Shaping a minibinder against YukD

The starting design is an 83-residue helical minibinder, and the model cannot place it with confidence anywhere on its target, YukD from Eubacteriales. All structures and changes in binding described here come from computation, and none has been checked by measurement.

Target sequence (possibly a single domain of the protein): MEKILAEISVPAIGKSYDVFLPKSITVAQAIRMLNQVFEGLNTEYFKDASEMFLCDKDNGVIYNPEEQIWETRITNGSKLLLI

Starting binder: MEELSKFEKAFEAMEKIVKEAEERGLSPAEIAKKFYRALRTVSKYVKVEDLEELHEAAIEGGLEAALKAFEEIVEKLEKRAKQ

Backbone model:
């Protein structure tokens, strides 16, 4: 499975992480995967992925949850915001 | 659906958020998340920096600062929608 490496800023935690995202999953699935990682730090904030945004800090795009990662401009070295 | 009704829905959500925050004593992060969700109906016009400003306002100044930031953001979005 092809993956891309992105830097993901998570303001609710105040930190950034380098994360591999599979290209064949949707943005919604990527948010769920990320939320599972962070749920232990703030369960209420991260428990419902449908309420969160994945955004691109370089171009200002808020990604459509139904698109697959390969359909977006997300690529290796992308700087993203999970909020 | 009309663009104006989307902004009206955002303001309606704002009123509910204020009531919930006062009744439950929501944390700054929870306040920010609810305001982000209120912007979802107009997310086409939202920029990443708007979301970051709203988050910072909520964390630093709580409900009152978040509300002020949200109103300023919606005003900006209305202007962007007229372009």
């Amino acid at each position: 499975m092809e993956k891309i490496l992105a830097e993901i800023s998570v303001p609710a935690i105040g930190k950034s992480y380098d994360v591999f995202l599979p290209k064949s999953i949707t943005v919604a699935q990527a948010i769920r995967m990320l939320n599972q990682v962070f749920e232990g730090l703030n369960t209420e904030y991260f428990k419902d992925a449908s309420e969160m945004f994945l955004c691109d800090k370089d171009n200002g795009v808020i990604y459509n949850p139904e698109e697959q990662i390969w359909e977006t401009r997300i690529t290796n070295g992308s700087k993203l915001l999970l909020i | 659906m009309e663009e104006l009704s989307k902004f009206e829905k955002a303001f309606e959500a704002m009123e509910k958020i204020v009531k919930e925050a006062e009744e439950r004593g929501l944390s700054p992060a929870e306040i920010a998340k609810k305001f982000y969700r209120a912007l979802r109906t107009v997310s086409k016009y939202v920029k990443v920096e708007d979301l970051e400003e709203l988050h910072e306002a909520a964390i630093e100044g709580g409900l009152e600062a978040a509300l002020k930031a949200f109103e300023e953001i919606v005003e900006k979005l209305e202007k962007r929608a007229k372009q």

Every substitution is in the binder. Each mutant is built on the running best and compared with it, beginning with the starting design.

What happens with A29L in helix 2 and V46L in the loop that follows it?

Result: The modelled interaction gets weaker. Both substitutions enlarge a hydrophobic side chain, but the binder has no reliable pose before or after, so contacts cannot explain the decline. The starting design stays.

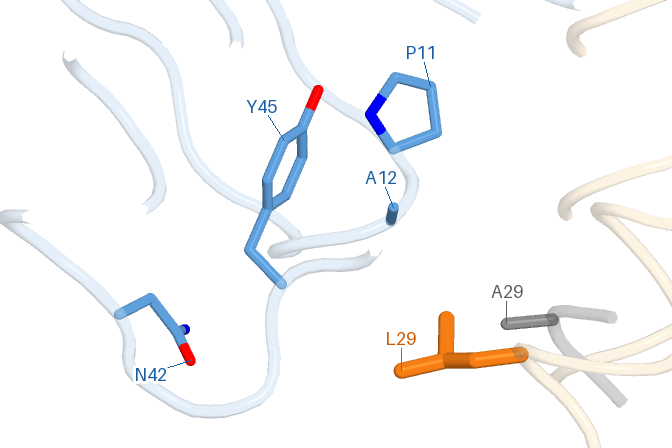
A29L near target P11, A12, N42 and Y45, with the old side chain in gray, the new one in orange and target residues in blue. Dashes in these pictures mark polar contacts in a single prediction; the description keeps to bonds found in a majority of the models.

How does the binder respond to R37P and R40H in helix 2, with K47R in the loop?

Result: The calculation disfavors this mutant, and it is dropped. There is still no settled pose to interpret. Proline lacks the backbone NH that a helix needs for hydrogen bonding, so R37P is a plausible cause, though it is not tested alone.

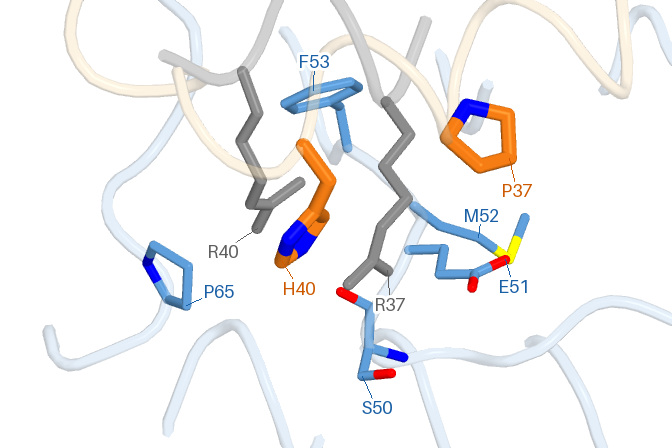
R40H and R37P beside target S50, E51, M52, F53 and P65.

What about Y36L in helix 2 together with V46L?

Result: The modelled interaction gets much stronger, and this becomes the running best. A defined pose appears, with binder L36 against target I83 and binder L46 against target F53. Leucine suits such nonpolar partners. Since V46L also appeared in an unsuccessful pair, replacing the bulky tyrosine may be what lets the surfaces meet, but both substitutions could be needed.

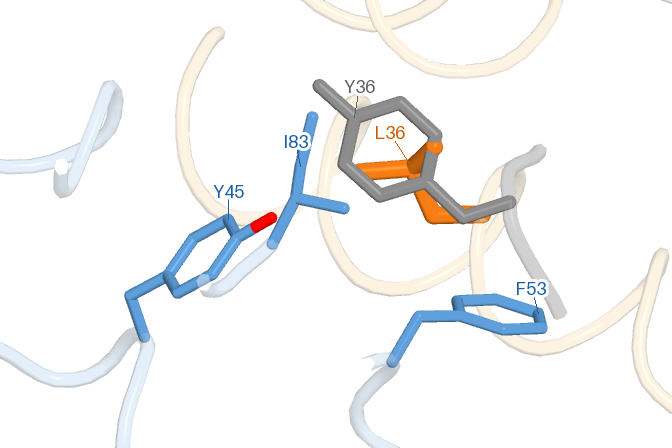
Y36L with target Y45, F53 and I83.

What does R37L do when paired with V48T in helix 3?

Result: The pair is predicted to impair binding severely. Binder R37 lay along target E51 and M52 and hydrogen-bonded to the backbone of the former, while binder V48 rested on target C55 and G60. The mutant has no dependable pose and is discarded. Leucine cannot make that hydrogen bond, and threonine brings a hydroxyl into a nonpolar contact, so either could be responsible.

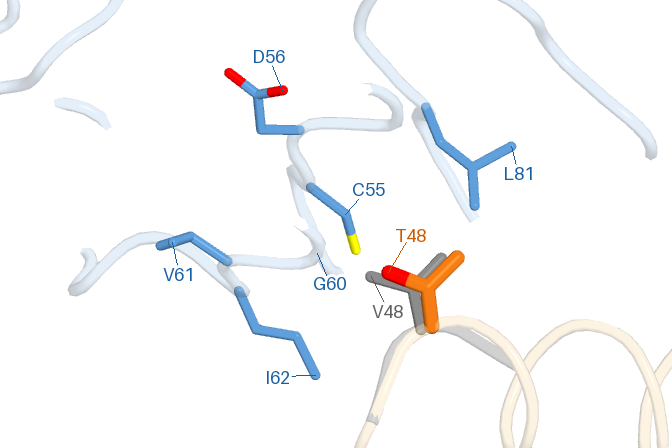
V48T, overlaid on the earlier design's pose, near target C55, G60, I62 and L81.

Next, what comes of L36D in helix 2 with L51I and E52D in helix 3?

Result: The calculation strongly disfavors the trio, so the running best is unchanged. Binder L36 touched target I83, binder L51 nestled among target F53, I62 and I83, and binder E52 leaned on target L81. Now the placement is uncertain. A charged aspartate facing isoleucine looks costly, although the different branching at 51 and shorter reach at 52 may also matter.

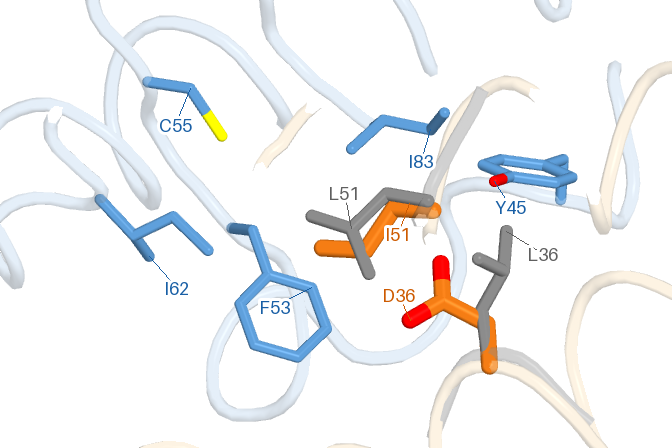
L51I and L36D, overlaid on the earlier pose, with target Y45, F53, I62 and I83.

What does V48Y do on its own?

Result: The modelled interaction gets far weaker, and the mutant is set aside. Valine's contacts with target C55 and G60 give way to an unresolved pose. This single substitution suggests that the site suits a compact nonpolar side chain and has little room for a large ring.

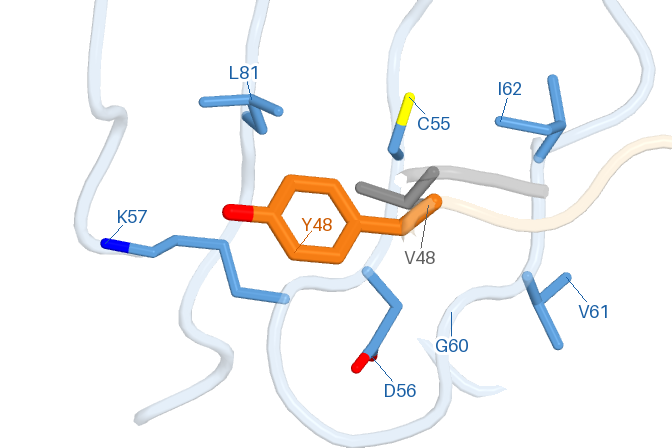
V48Y near target C55, D56, G60, I62 and L81.

How do K33P in helix 2 and L51P in helix 3 fare?

Result: A large loss of binding is predicted, and neither is kept. Binder K33 had hydrogen-bonded to the backbone of target E44 and lain against target Y45, while binder L51 covered the patch around target F53. The model can no longer position the binder. The prolines probably distort their helices as well as removing these side chains.

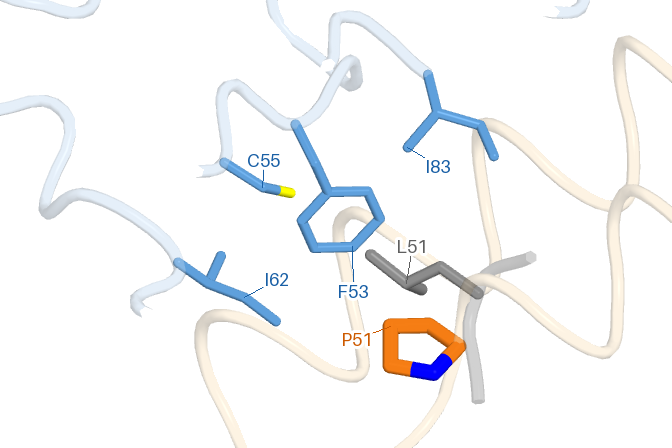
L51P, overlaid on the earlier pose, with target F53, C55, I62 and I83.

What follows from combining L51R and H55F in helix 3?

Result: This combination is heavily disfavored by the calculation and goes no further. Binder H55 had touched target P11, Y45 and I83, next to the patch held by binder L51, and the mutant loses that pose. Placing arginine's charge among target F53, I62 and I83 is the likelier problem, but the pair cannot separate the two effects.

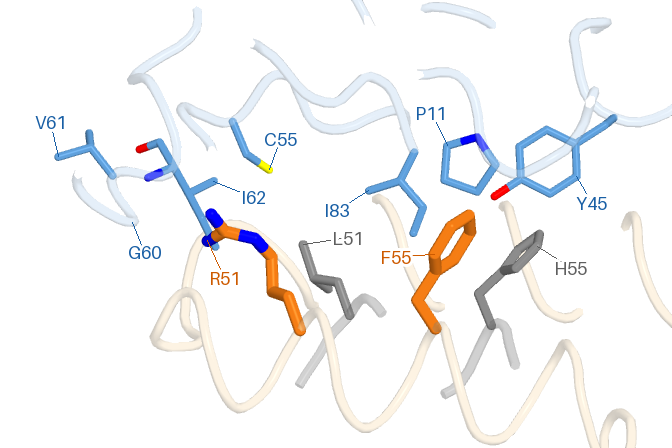
H55F and L51R, overlaid on the earlier pose, near target P11, Y45, I62 and I83.

And H55I alone?

Result: The modelled interaction weakens sharply, so histidine stays. With isoleucine, no convincing pose replaces the one in which histidine met target P11, Y45 and I83. Hydrophobicity alone seems insufficient here. A flat ring may fit better than a side chain that branches close to the backbone.

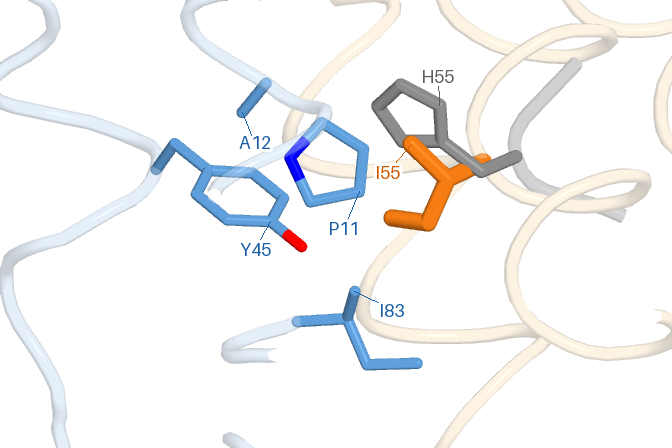
H55I with target P11, A12, Y45 and I83.

What is the effect of L46Y with E52D?

Result: These substitutions are predicted to impair binding greatly and are dropped. Binder L46 had met target F53, and binder E52 target L81, but the mutant has no trustworthy placement. Tyrosine may be too bulky or aspartate too short. Both mutants containing E52D fare poorly, though always with other changes present.

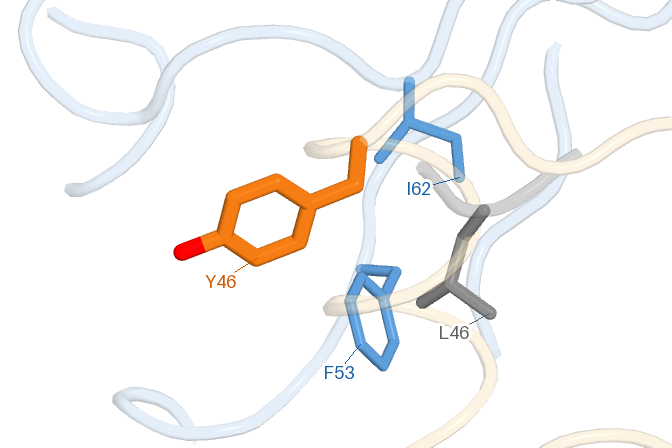
L46Y, overlaid on the earlier pose, beside target F53 and I62.

What happens when A29L and H55F come together?

Result: The modelled interaction gets stronger, giving a new running best. Binder A29 only grazed target Y45, whereas leucine rests against both target Y45 and A12. Binder F55 keeps histidine's contacts with target P11 and I83 and trades target Y45 for A12. Together they appear to cover this nonpolar area more fully, though the credit cannot be divided.

Both substitutions appeared earlier in unsuccessful mutants. A29L may need an established pose before it can help, and the tolerance of H55F here points toward L51R as the earlier culprit.

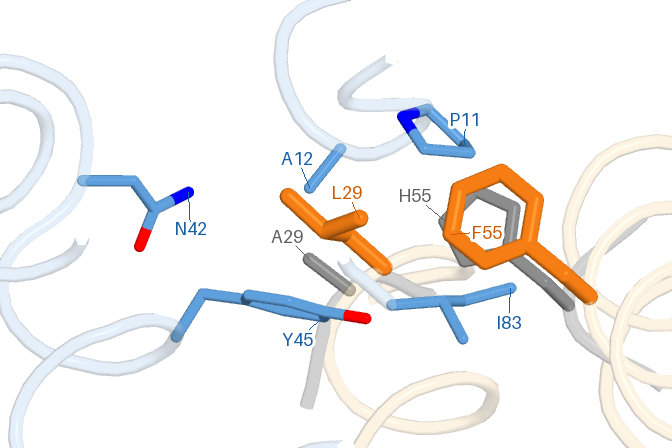
H55F and A29L with target P11, A12, N42, Y45 and I83.

How does the design take L29M, L36W and L46A?

Result: Predicted binding falls steeply, and all three leucines stay. They had contacted target A12 and Y45, I83, and F53 respectively, and without them the pose is uncertain. Tryptophan may crowd position 36, as the original tyrosine perhaps did, while alanine probably falls short of target F53. Methionine's part is unknown.

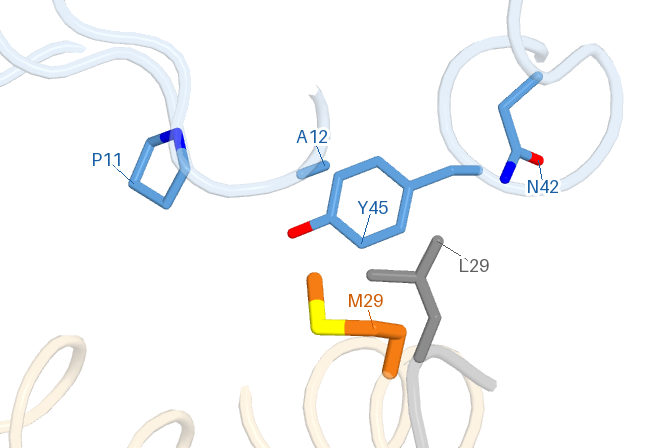
L29M, overlaid on the earlier pose, near target P11, A12, N42 and Y45.

What does S43R do in the loop after helix 2?

Result: It is predicted to improve binding and joins the running best. Serine only brushed target F53. Arginine lies along target F53 and P65 and hydrogen-bonds to the backbone of target Y63. The gain belongs to this substitution, probably because a long side chain can offer packing along its length and a hydrogen bond donor at its tip.

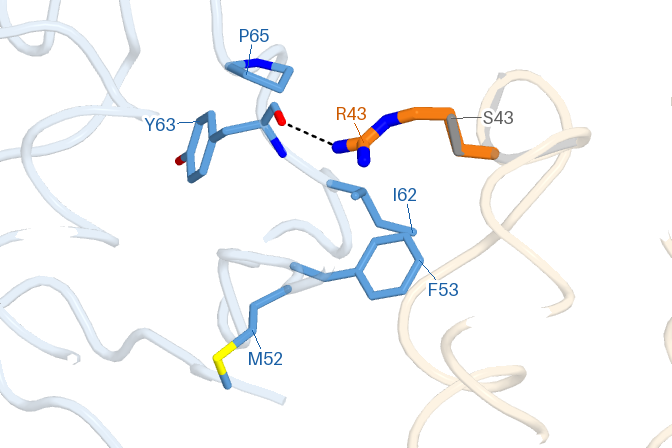
S43R with target M52, F53, I62, Y63 and P65.

What about E3D in helix 1 with E30M and A38Q in helix 2?

Result: The modelled interaction is essentially unchanged, and the mutant is not kept. Binder positions 3 and 38 make no lasting target contact in either form, while methionine at 30 newly reaches target E44. Binder K33 moves its backbone hydrogen bond from target E44 to Y45, and its salt bridge from target E44 to E51, which it also lies against. Binder R43 loses its hydrogen bond to target Y63. The gains and losses may cancel.

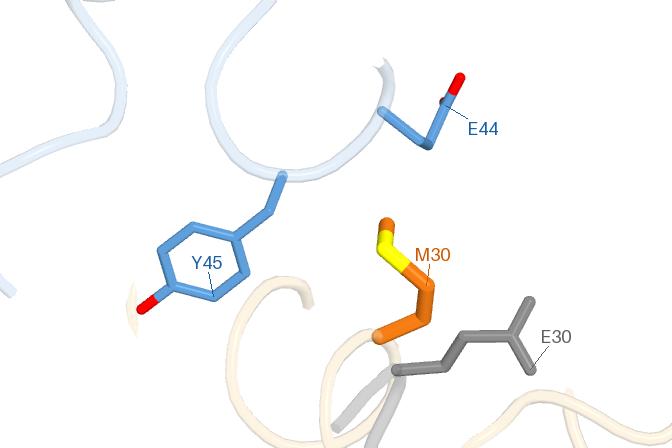
E30M beside target E44 and Y45.

How does E30M fare alongside R37K and R40V, all in helix 2?

Result: The calculation favors this mutant, which takes over as the running best. Binder M30 again meets target E44, and binder K33 again shifts to target Y45 and E51, but this time binder R43 keeps its hydrogen bond. Lysine at 37 preserves arginine's salt bridge to target E51 while giving up that residue's backbone hydrogen bond and the contact with target M52. Valine at 40 touches target E51 and F53, as arginine did.

At 37, positive charge therefore seems more important than the hydrogen bond, and at 40 a small nonpolar group appears sufficient. No single substitution can claim the gain.

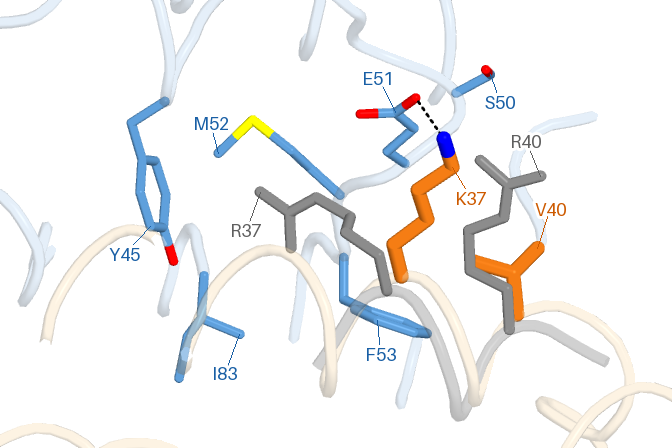
R40V and R37K with target Y45, E51, M52 and F53.

What comes of S5E in helix 1 with A66G and F70Y in helix 4?

Result: The modelled interaction gets stronger, and all three are carried forward. None of these positions touches the target consistently before or after, so their own contacts do not explain the improvement. A salt bridge does appear between binder R24 and target E44, perhaps through a small shift in the helices.

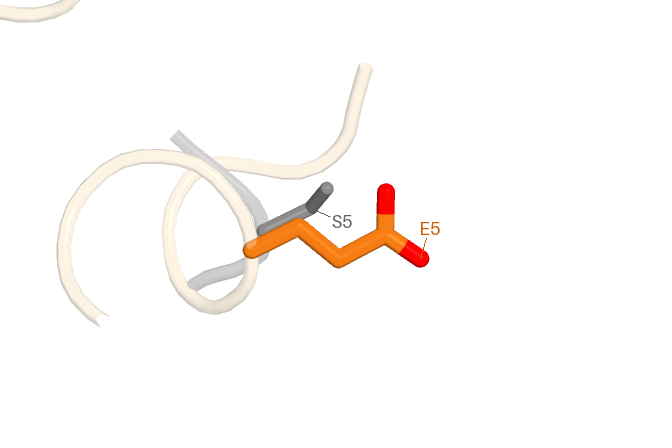
S5E, with no target residue close enough to be drawn.

That mutant is the best design overall, with a confidently modelled interface and far better predicted binding than the start. It carries S5E, A29L, E30M, Y36L, R37K, R40V, S43R, V46L, H55F, A66G and F70Y.

Final binder: MEELEKFEKAFEAMEKIVKEAEERGLSPLMIAKKFLKALVTVRKYLKVEDLEELFEAAIEGGLEAGLKAYEEIVEKLEKRAKQ

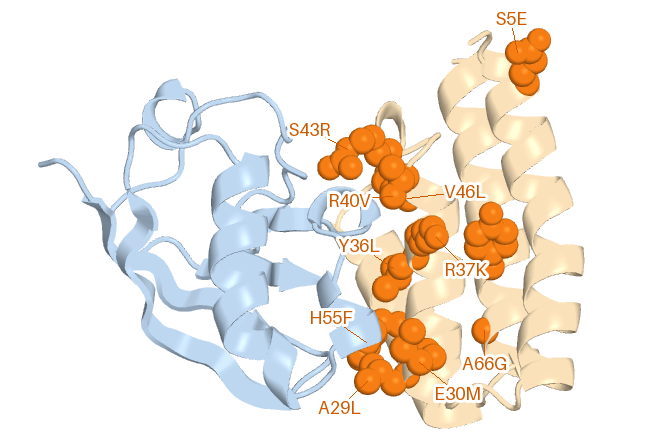
The final complex, with the target in pale blue, the binder in pale orange and side chains that differ from the start as orange spheres.

For this target, the predictions favor a closely fitted hydrophobic center supplied by helices 2 and 3 and the loop between them. Leucines at binder positions 36, 46 and 51, with valine at 40, cover target F53, I62 and I83. A compact valine at 48 suits target C55 and G60. Leucine at 29 and an aromatic ring at 55 extend the coverage over target P11, A12 and Y45.

Around that center, the predictions favor long side chains, many positively charged. Binder K33 and K37 pair with target E51, binder R24 pairs with target E44, and binder R43 reaches the backbone of target Y63. Binder M30 lies against target E44 and Y45, and binder E52 against target L81.

The clearest things to avoid are tyrosine at 48 and isoleucine at 55, each disfavored alone. Evidence from combined substitutions also argues against prolines in the interface helices, charges at 36 or 51, large rings at 36 or 46, and shortening the side chains at 46 or 52.